# Designing a minibinder for a phage DUF2958 protein

Our target is a DUF2958 domain-containing protein from an uncultured Caudovirales phage: METQKAKRKHQLLTQEIKAKLQPLYNSEKHPEMEAIAQVKFFSPYSQWTWYAIEFDGVDTFWGLVDGFEMEYGYFSYSELEAVSVFGGVPAVERDCYWSPRPVKEIEAEILSRAVRV

We start from this 68-residue minibinder: MAERAREQLEKVDEKLARFLRARARVEANLGKFSDEERREIEEQFTLQEALYQFLRRANVEVIRRAAQ

This is the structural model for those sequences.
Amino acid sequence: METQKAKRKHQLLTQEIKAKLQPLYNSEKHPEMEAIAQVKFFSPYSQWTWYAIEFDGVDTFWGLVDGFEMEYGYFSYSELEAVSVFGGVPAVERDCYWSPRPVKEIEAEILSRAVRV
Amino acid sequence: MAERAREQLEKVDEKLARFLRARARVEANLGKFSDEERREIEEQFTLQEALYQFLRRANVEVIRRAAQ
Repeated sequence: METQKAKRKHQLLTQEIKAKLQPLYNSEKHPEMEAIAQVKFFSPYSQWTWYAIEFDGVDTFWGLVDGFEMEYGYFSYSELEAVSVFGGVPAVERDCYWSPRPVKEIEAEILSRAVRV
Repeated sequence: MAERAREQLEKVDEKLARFLRARARVEANLGKFSDEERREIEEQFTLQEALYQFLRRANVEVIRRAAQ
């Protein structure tokens, strides 16, 4: 195990969170169901935030990504965990004080902030 | 199943292109910053570009898997 990388304070993905995430493609199969973001990841070194809705059980999330601009998309658990700054400081953390919410509410909040520009 | 990924890849590529143009404009105007400030700005841009590329790769992989 490499020791050069600083450890995160909290694991990005717990078994409890994994159990709550819907399987990949679930919102396409069931468009009548309200999509709930179950976990929020963020970078303390950027404006990027990820809200995960679906997970394939292994590595692939689907969710809302609020980066340079907001978009829905797939993103990789292993890549979130690996990305670092300053030669080894983890760039992404899990927001442990955040609770699951309908993704439409999150989207509306992001869009209302962006309109000021 | 891949339709969502193709739609999002197109949007990600469009946004990445806009980000790169904005980055180029900032990089052309670094004259007022110290060498240390320039390094910090470049590290931020490198991180943001890497995050776009990482997002892009995940969508490409979904499209590839669906082609089976």

The site has an aromatic middle, including the target's Trp48, Trp50 and Phe68, with Tyr74 further along and acidic residues such as Glu28, Glu69, Glu71 and Glu79 around it. The binder lays two helices across this surface. All structures and effects on binding here are computed, not measured, and may be mistaken. Each design is built on the best so far, which we call the template.

1. We begin with phenylalanine in place of Arg4 and aspartate in place of Glu43. The design scores below the template. In the starting binder, Arg4 on the first helix forms salt bridges with the target's Glu28 and Glu54, while Glu43 on the second hydrogen-bonds to the backbone of target Phe86. The variant cannot be placed reliably on the target, so we cannot tell which substitution does the harm.

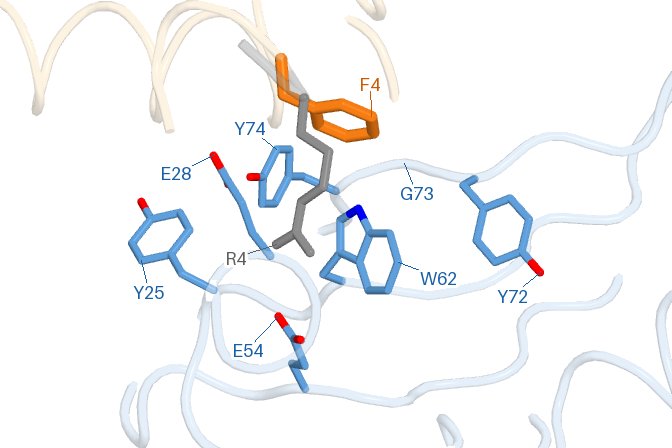
Phenylalanine in place of Arg4, with the old side chain gray, the new one orange, and target residues including Glu28, Glu54 and Trp62 blue. Each close-up shows one of several predicted models, with close polar atoms joined by dashes; the text follows the consensus of the predictions, so the two can differ.

2. Next comes phenylalanine in place of Leu51, on the second helix. It scores far above the template and takes over that role. Leucine lies against the target's Trp48 and Trp50; phenylalanine keeps both and also reaches Ser43 and Val92. The larger ring probably fills this mostly hydrophobic pocket more completely. Nearby, binder Phe54 trades several contacts for one with target Val83.

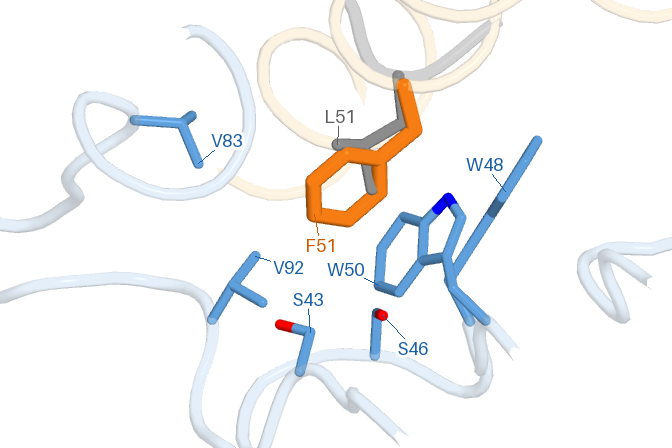
Phenylalanine in place of Leu51, among the target's Ser43, Trp48, Trp50 and Val92.

3. With glycine in place of both Met1 and Phe54, the design scores above the template, and both glycines are carried forward. Met1, in the opening loop, only grazes the target, whereas the Gly1 backbone hydrogen-bonds to its Glu28 and Tyr74. Gly54 gives up nearly all of the ring's packing, but binder Phe51 now reaches target Val83. Either substitution could account for the gain.

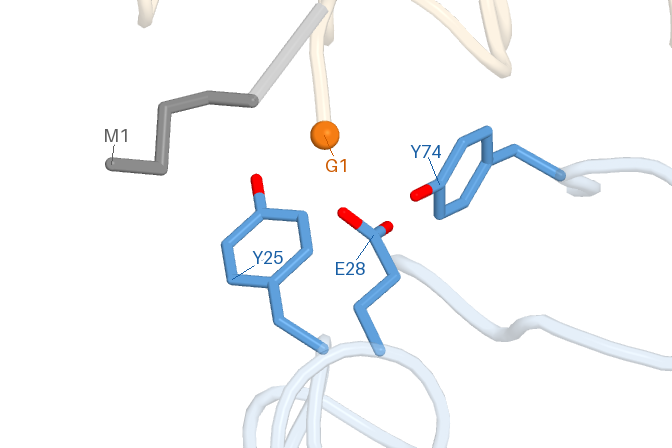
Glycine in place of Met1, near the target's Tyr25, Glu28 and Tyr74.

4. Isoleucine in place of Leu47, on the second helix, scores about level with the template, so leucine stays. Isoleucine still touches the target's Val85 but lets go of Tyr45, which suggests that this particular contact is dispensable.

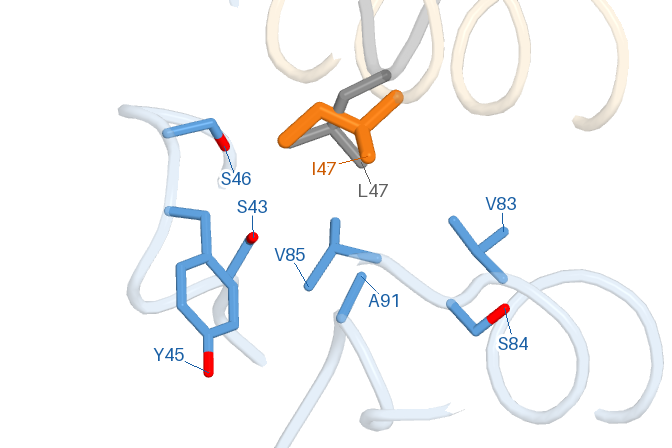
Isoleucine in place of Leu47, beside the target's Tyr45 and Val85.

5. Now take arginine in place of Leu47 with phenylalanine in place of Tyr52. This pair scores far below the template. Both positions keep their packing partners, and Arg47 even adds a hydrogen bond to the backbone of target Tyr45. However, binder Glu43 loses its hold on target Phe86, and binder Lys15 its salt bridge to target Glu69. A charge in the nonpolar setting of position 47 is a plausible cause, though it is not tested alone.

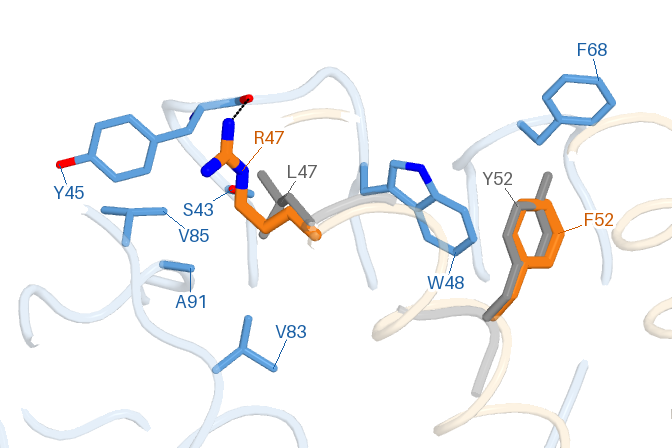
Arginine in place of Leu47 and phenylalanine in place of Tyr52, with the target's Tyr45, Trp48, Phe68 and Val85.

6. Glutamine in place of Lys15, together with leucine in place of Tyr52, scores above the template and becomes the new one. On the first helix, Gln15 exchanges salt bridges to the target's Glu69 and Glu71 for a hydrogen bond to Glu71. Leu52 sits against target Trp48 and Phe68 as tyrosine does, and binder Phe19 regains contact with Phe68. Perhaps the smaller leucine lets these rings settle together, but the credit belongs to the pair.

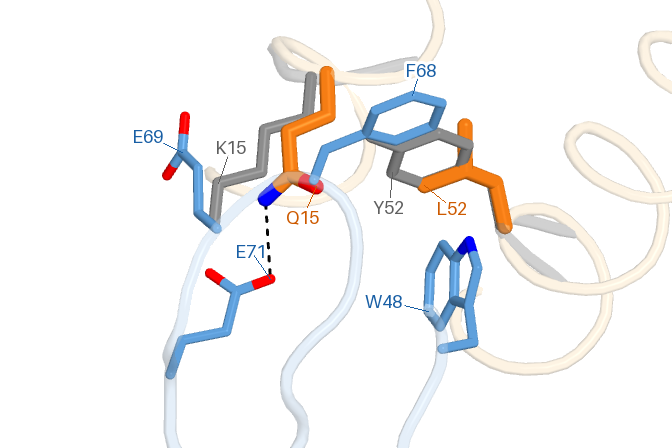
Glutamine in place of Lys15 and leucine in place of Tyr52, with the target's Trp48, Phe68, Glu69 and Glu71.

7. Here we have lysine in place of Gly1 and tyrosine in place of Val62, and the result falls below the template. Both new residues engage the target's Tyr25. Meanwhile, the backbone hydrogen bonds from position 1 to target Glu28 and Tyr74 disappear, and binder Arg4 shifts its contacts. The additions apparently do not repay the rearrangement at this end of the site.

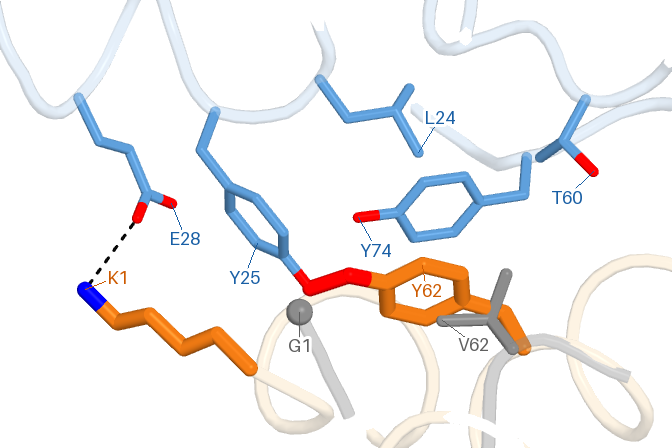
Lysine in place of Gly1 and tyrosine in place of Val62, around the target's Tyr25, Glu28 and Tyr74.

8. Tyrosine in place of Phe51 scores below the template. The added hydroxyl brings a hydrogen bond to the target's Ser43, but the ring loses Val92, and binder Gln48 loses its hydrogen bond to target Gln47. Fitting a polar group into this pocket probably costs more than the new bond returns.

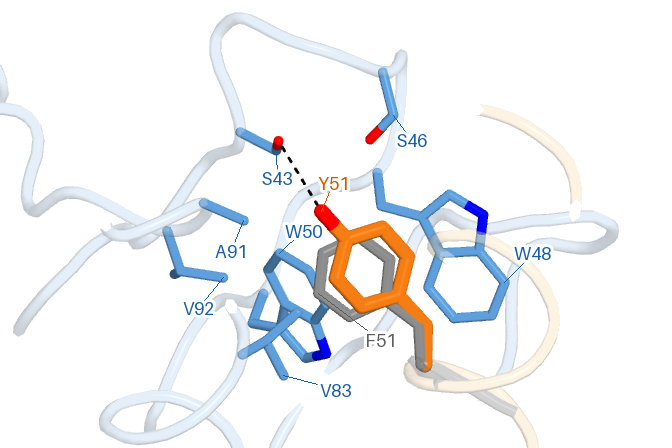
Tyrosine in place of Phe51, among the target's Ser43, Trp48, Trp50 and Val92.

9. With leucine in place of Val62, late in the second helix, the design scores about the same, and the template stands. Leucine keeps the target's Tyr74 and extends to Tyr25. Touching that extra ring brings no evident benefit.

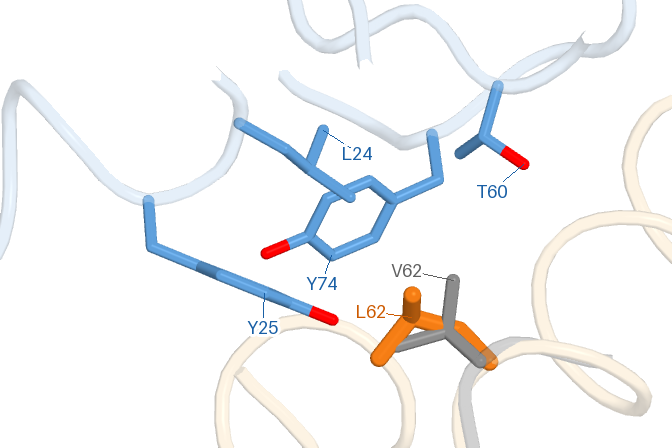
Leucine in place of Val62, next to the target's Tyr25 and Tyr74.

10. Methionine in place of Arg4 scores on a par with the template and is not kept. It preserves the packing against the target's Glu28 and Trp62, without the salt bridge to Glu28 or the hydrogen bond to Ser27. Those polar links seem to add little, perhaps because water competes for them.

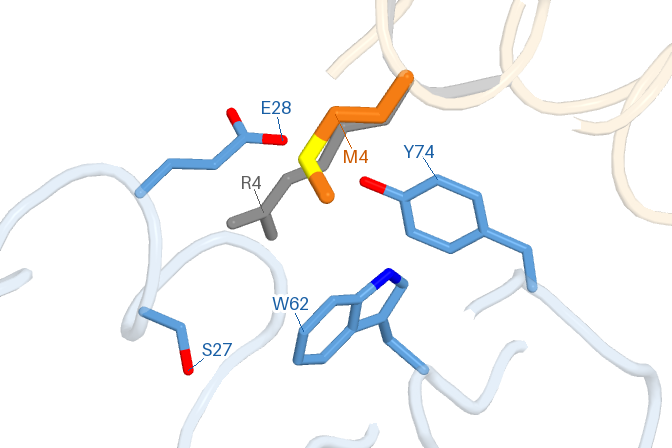
Methionine in place of Arg4, with the target's Ser27, Glu28 and Trp62.

11. The next design has asparagine in place of Gln15 and methionine in place of Leu52. It roughly ties with the template, which stays. The shorter amide hydrogen-bonds to the target's Glu69 instead of Glu71, while methionine covers the same Trp48 and Phe68 as leucine. Each substitution preserves the character of its side chain, which may be why the pair is tolerated.

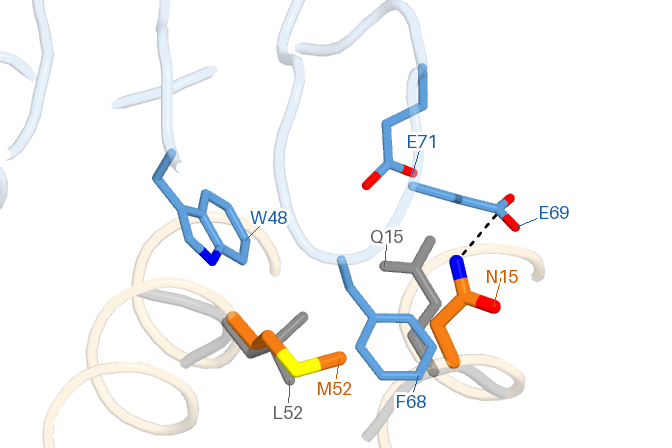
Asparagine in place of Gln15 and methionine in place of Leu52, with the target's Trp48, Phe68, Glu69 and Glu71.

12. Glutamine in place of Arg4 scores much like the template, so arginine remains. Of arginine's contacts, only the packing on the target's Glu28 survives. Even the contact with target Trp62, which methionine retains, appears optional.

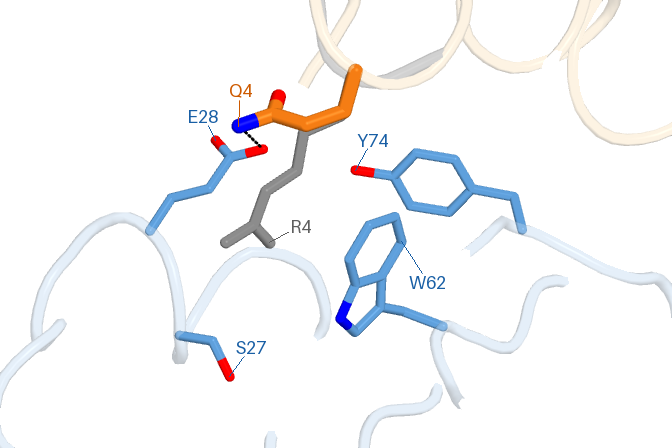
Glutamine in place of Arg4, near the target's Ser27, Glu28 and Trp62.

13. Put arginine in place of Gln15, and the design scores about level, leaving the template unchanged. Arg15 gives up the hydrogen bond to the target's Glu71 and forms a salt bridge with Glu69, while binder Arg18 loses its own bridge to that residue. One arginine seems simply to take over from the other.

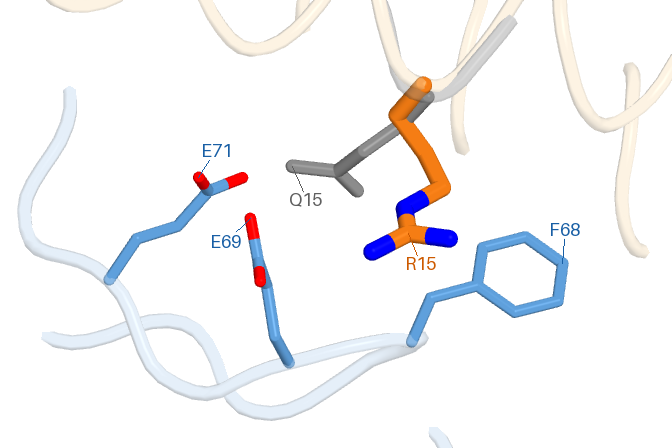
Arginine in place of Gln15, beside the target's Phe68, Glu69 and Glu71.

14. Lysine in place of Arg65, near the binder's end, scores about the same as the template and is set aside. Arginine makes a salt bridge with the target's Asp56 and a hydrogen bond with Thr60; lysine merely brushes Asp56. These outlying interactions appear to carry little weight.

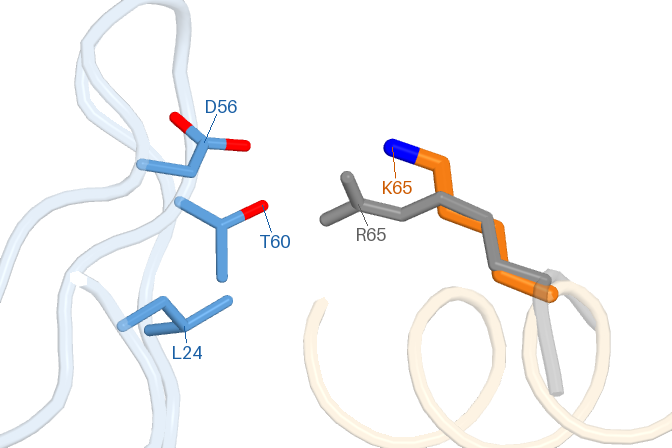
Lysine in place of Arg65, near the target's Asp56 and Thr60.

15. Now consider isoleucine in place of Phe51 with arginine in place of Gly54. Together they score even with the template, which we keep. Isoleucine holds the target's Trp48 and Trp50 but loses Ser43, Val83 and Val92. Arg54 lies along target Ala82 and Val83 and forms a salt bridge with Glu79. A gain at position 54 may offset a loss at 51, although neither substitution is tried alone.

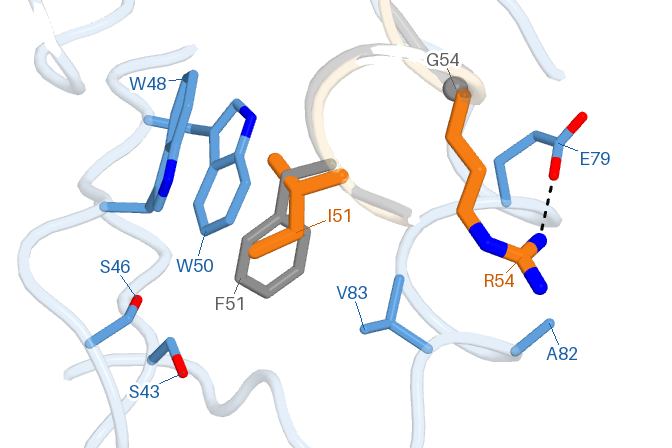
Isoleucine in place of Phe51 and arginine in place of Gly54, with the target's Trp48, Trp50, Glu79 and Val83.

16. Tyrosine in place of Leu52 and phenylalanine in place of Asn59 give a design that scores far below the template. No dependable arrangement of the complex emerges, so we have only the old contacts. Leu52 rests on the target's Trp48 and Phe68, and Asn59 lies against target Tyr74, hydrogen-bonding to its backbone. Since earlier templates accommodate Tyr52, suspicion falls on the bulky ring at 59, but that remains an inference.

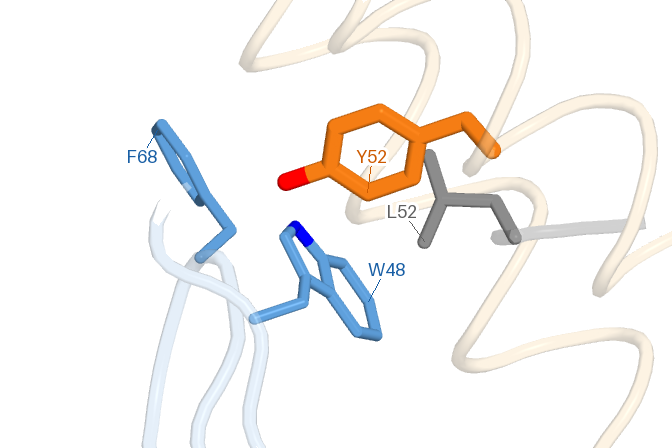
Tyrosine in place of Leu52, beside the target's Trp48 and Phe68.

17. With methionine in place of Gln8 and serine in place of Leu52, the design scores alongside the template, and neither is adopted. On the first helix, Met8 loses a hydrogen bond to the target's Glu71 but lies along the strand from Glu71 to Gly73. Serine still touches target Trp48 and Phe68, so in this combination position 52 seems not to need much bulk.

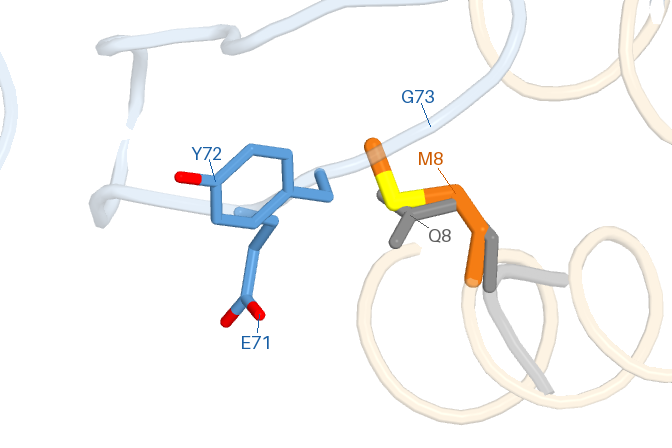
Methionine in place of Gln8, along the target's Glu71, Tyr72 and Gly73.

18. Glutamate in place of Arg18, with threonine in place of Asn59, scores about equal to the template and does not replace it. Position 18 loses its salt bridge to the target's Glu69, and threonine scarcely reaches target Tyr74. However, binder Gln8 now hydrogen-bonds to the Tyr74 backbone, and binder Lys11 pairs with target Glu71. These new contacts may make up for the losses.

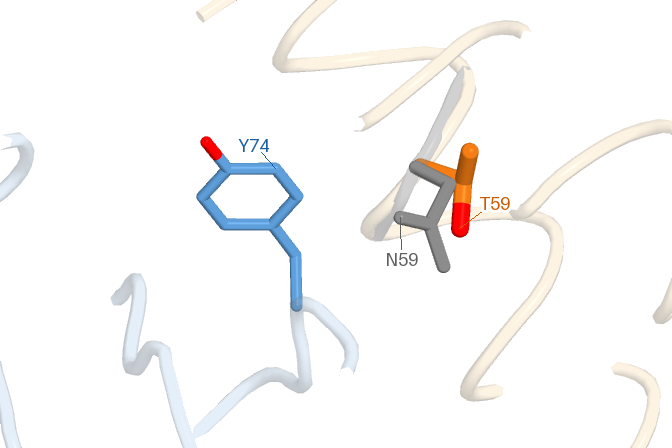
Threonine in place of Asn59, next to the target's Tyr74.

The best overall is design 6, which scores far above the start and has a confidently predicted interface. It carries Gly1, Gln15, Phe51, Leu52 and Gly54: GAERAREQLEKVDEQLARFLRARARVEANLGKFSDEERREIEEQFTLQEAFLQGLRRANVEVIRRAAQ

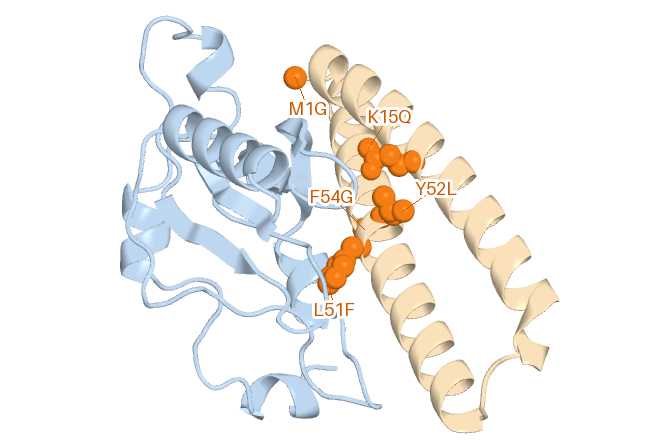
The whole final complex, with the target pale blue, the binder pale orange, and side chains that differ from the start as orange spheres.

So what does this target want from a binder? The predictions most clearly favor phenylalanine at position 51, filling the pocket by the target's Trp48, Trp50 and Val92. Around it, they favor an aliphatic residue at 47 against target Val85, and leucine at 52 against target Trp48 and Phe68, though methionine and serine are tolerated there in paired substitutions. Binder Leu55 and Ala58 extend this surface but are never varied. Glycines at 1 and 54 are favored as a pair, as is Gln15 with Leu52, and a compact polar residue suits position 59 beside target Tyr74.

At the edges the predictions are permissive: positions 4, 15, 18 and 65 accept several changes to their polar contacts, and 62 takes valine or leucine. They disfavor a hydroxyl on the ring at 51. Less certainly, because each comes with a second substitution, they argue against arginine at 47, phenylalanine at 59, phenylalanine at 4 with aspartate at 43, and lysine at 1 with tyrosine at 62.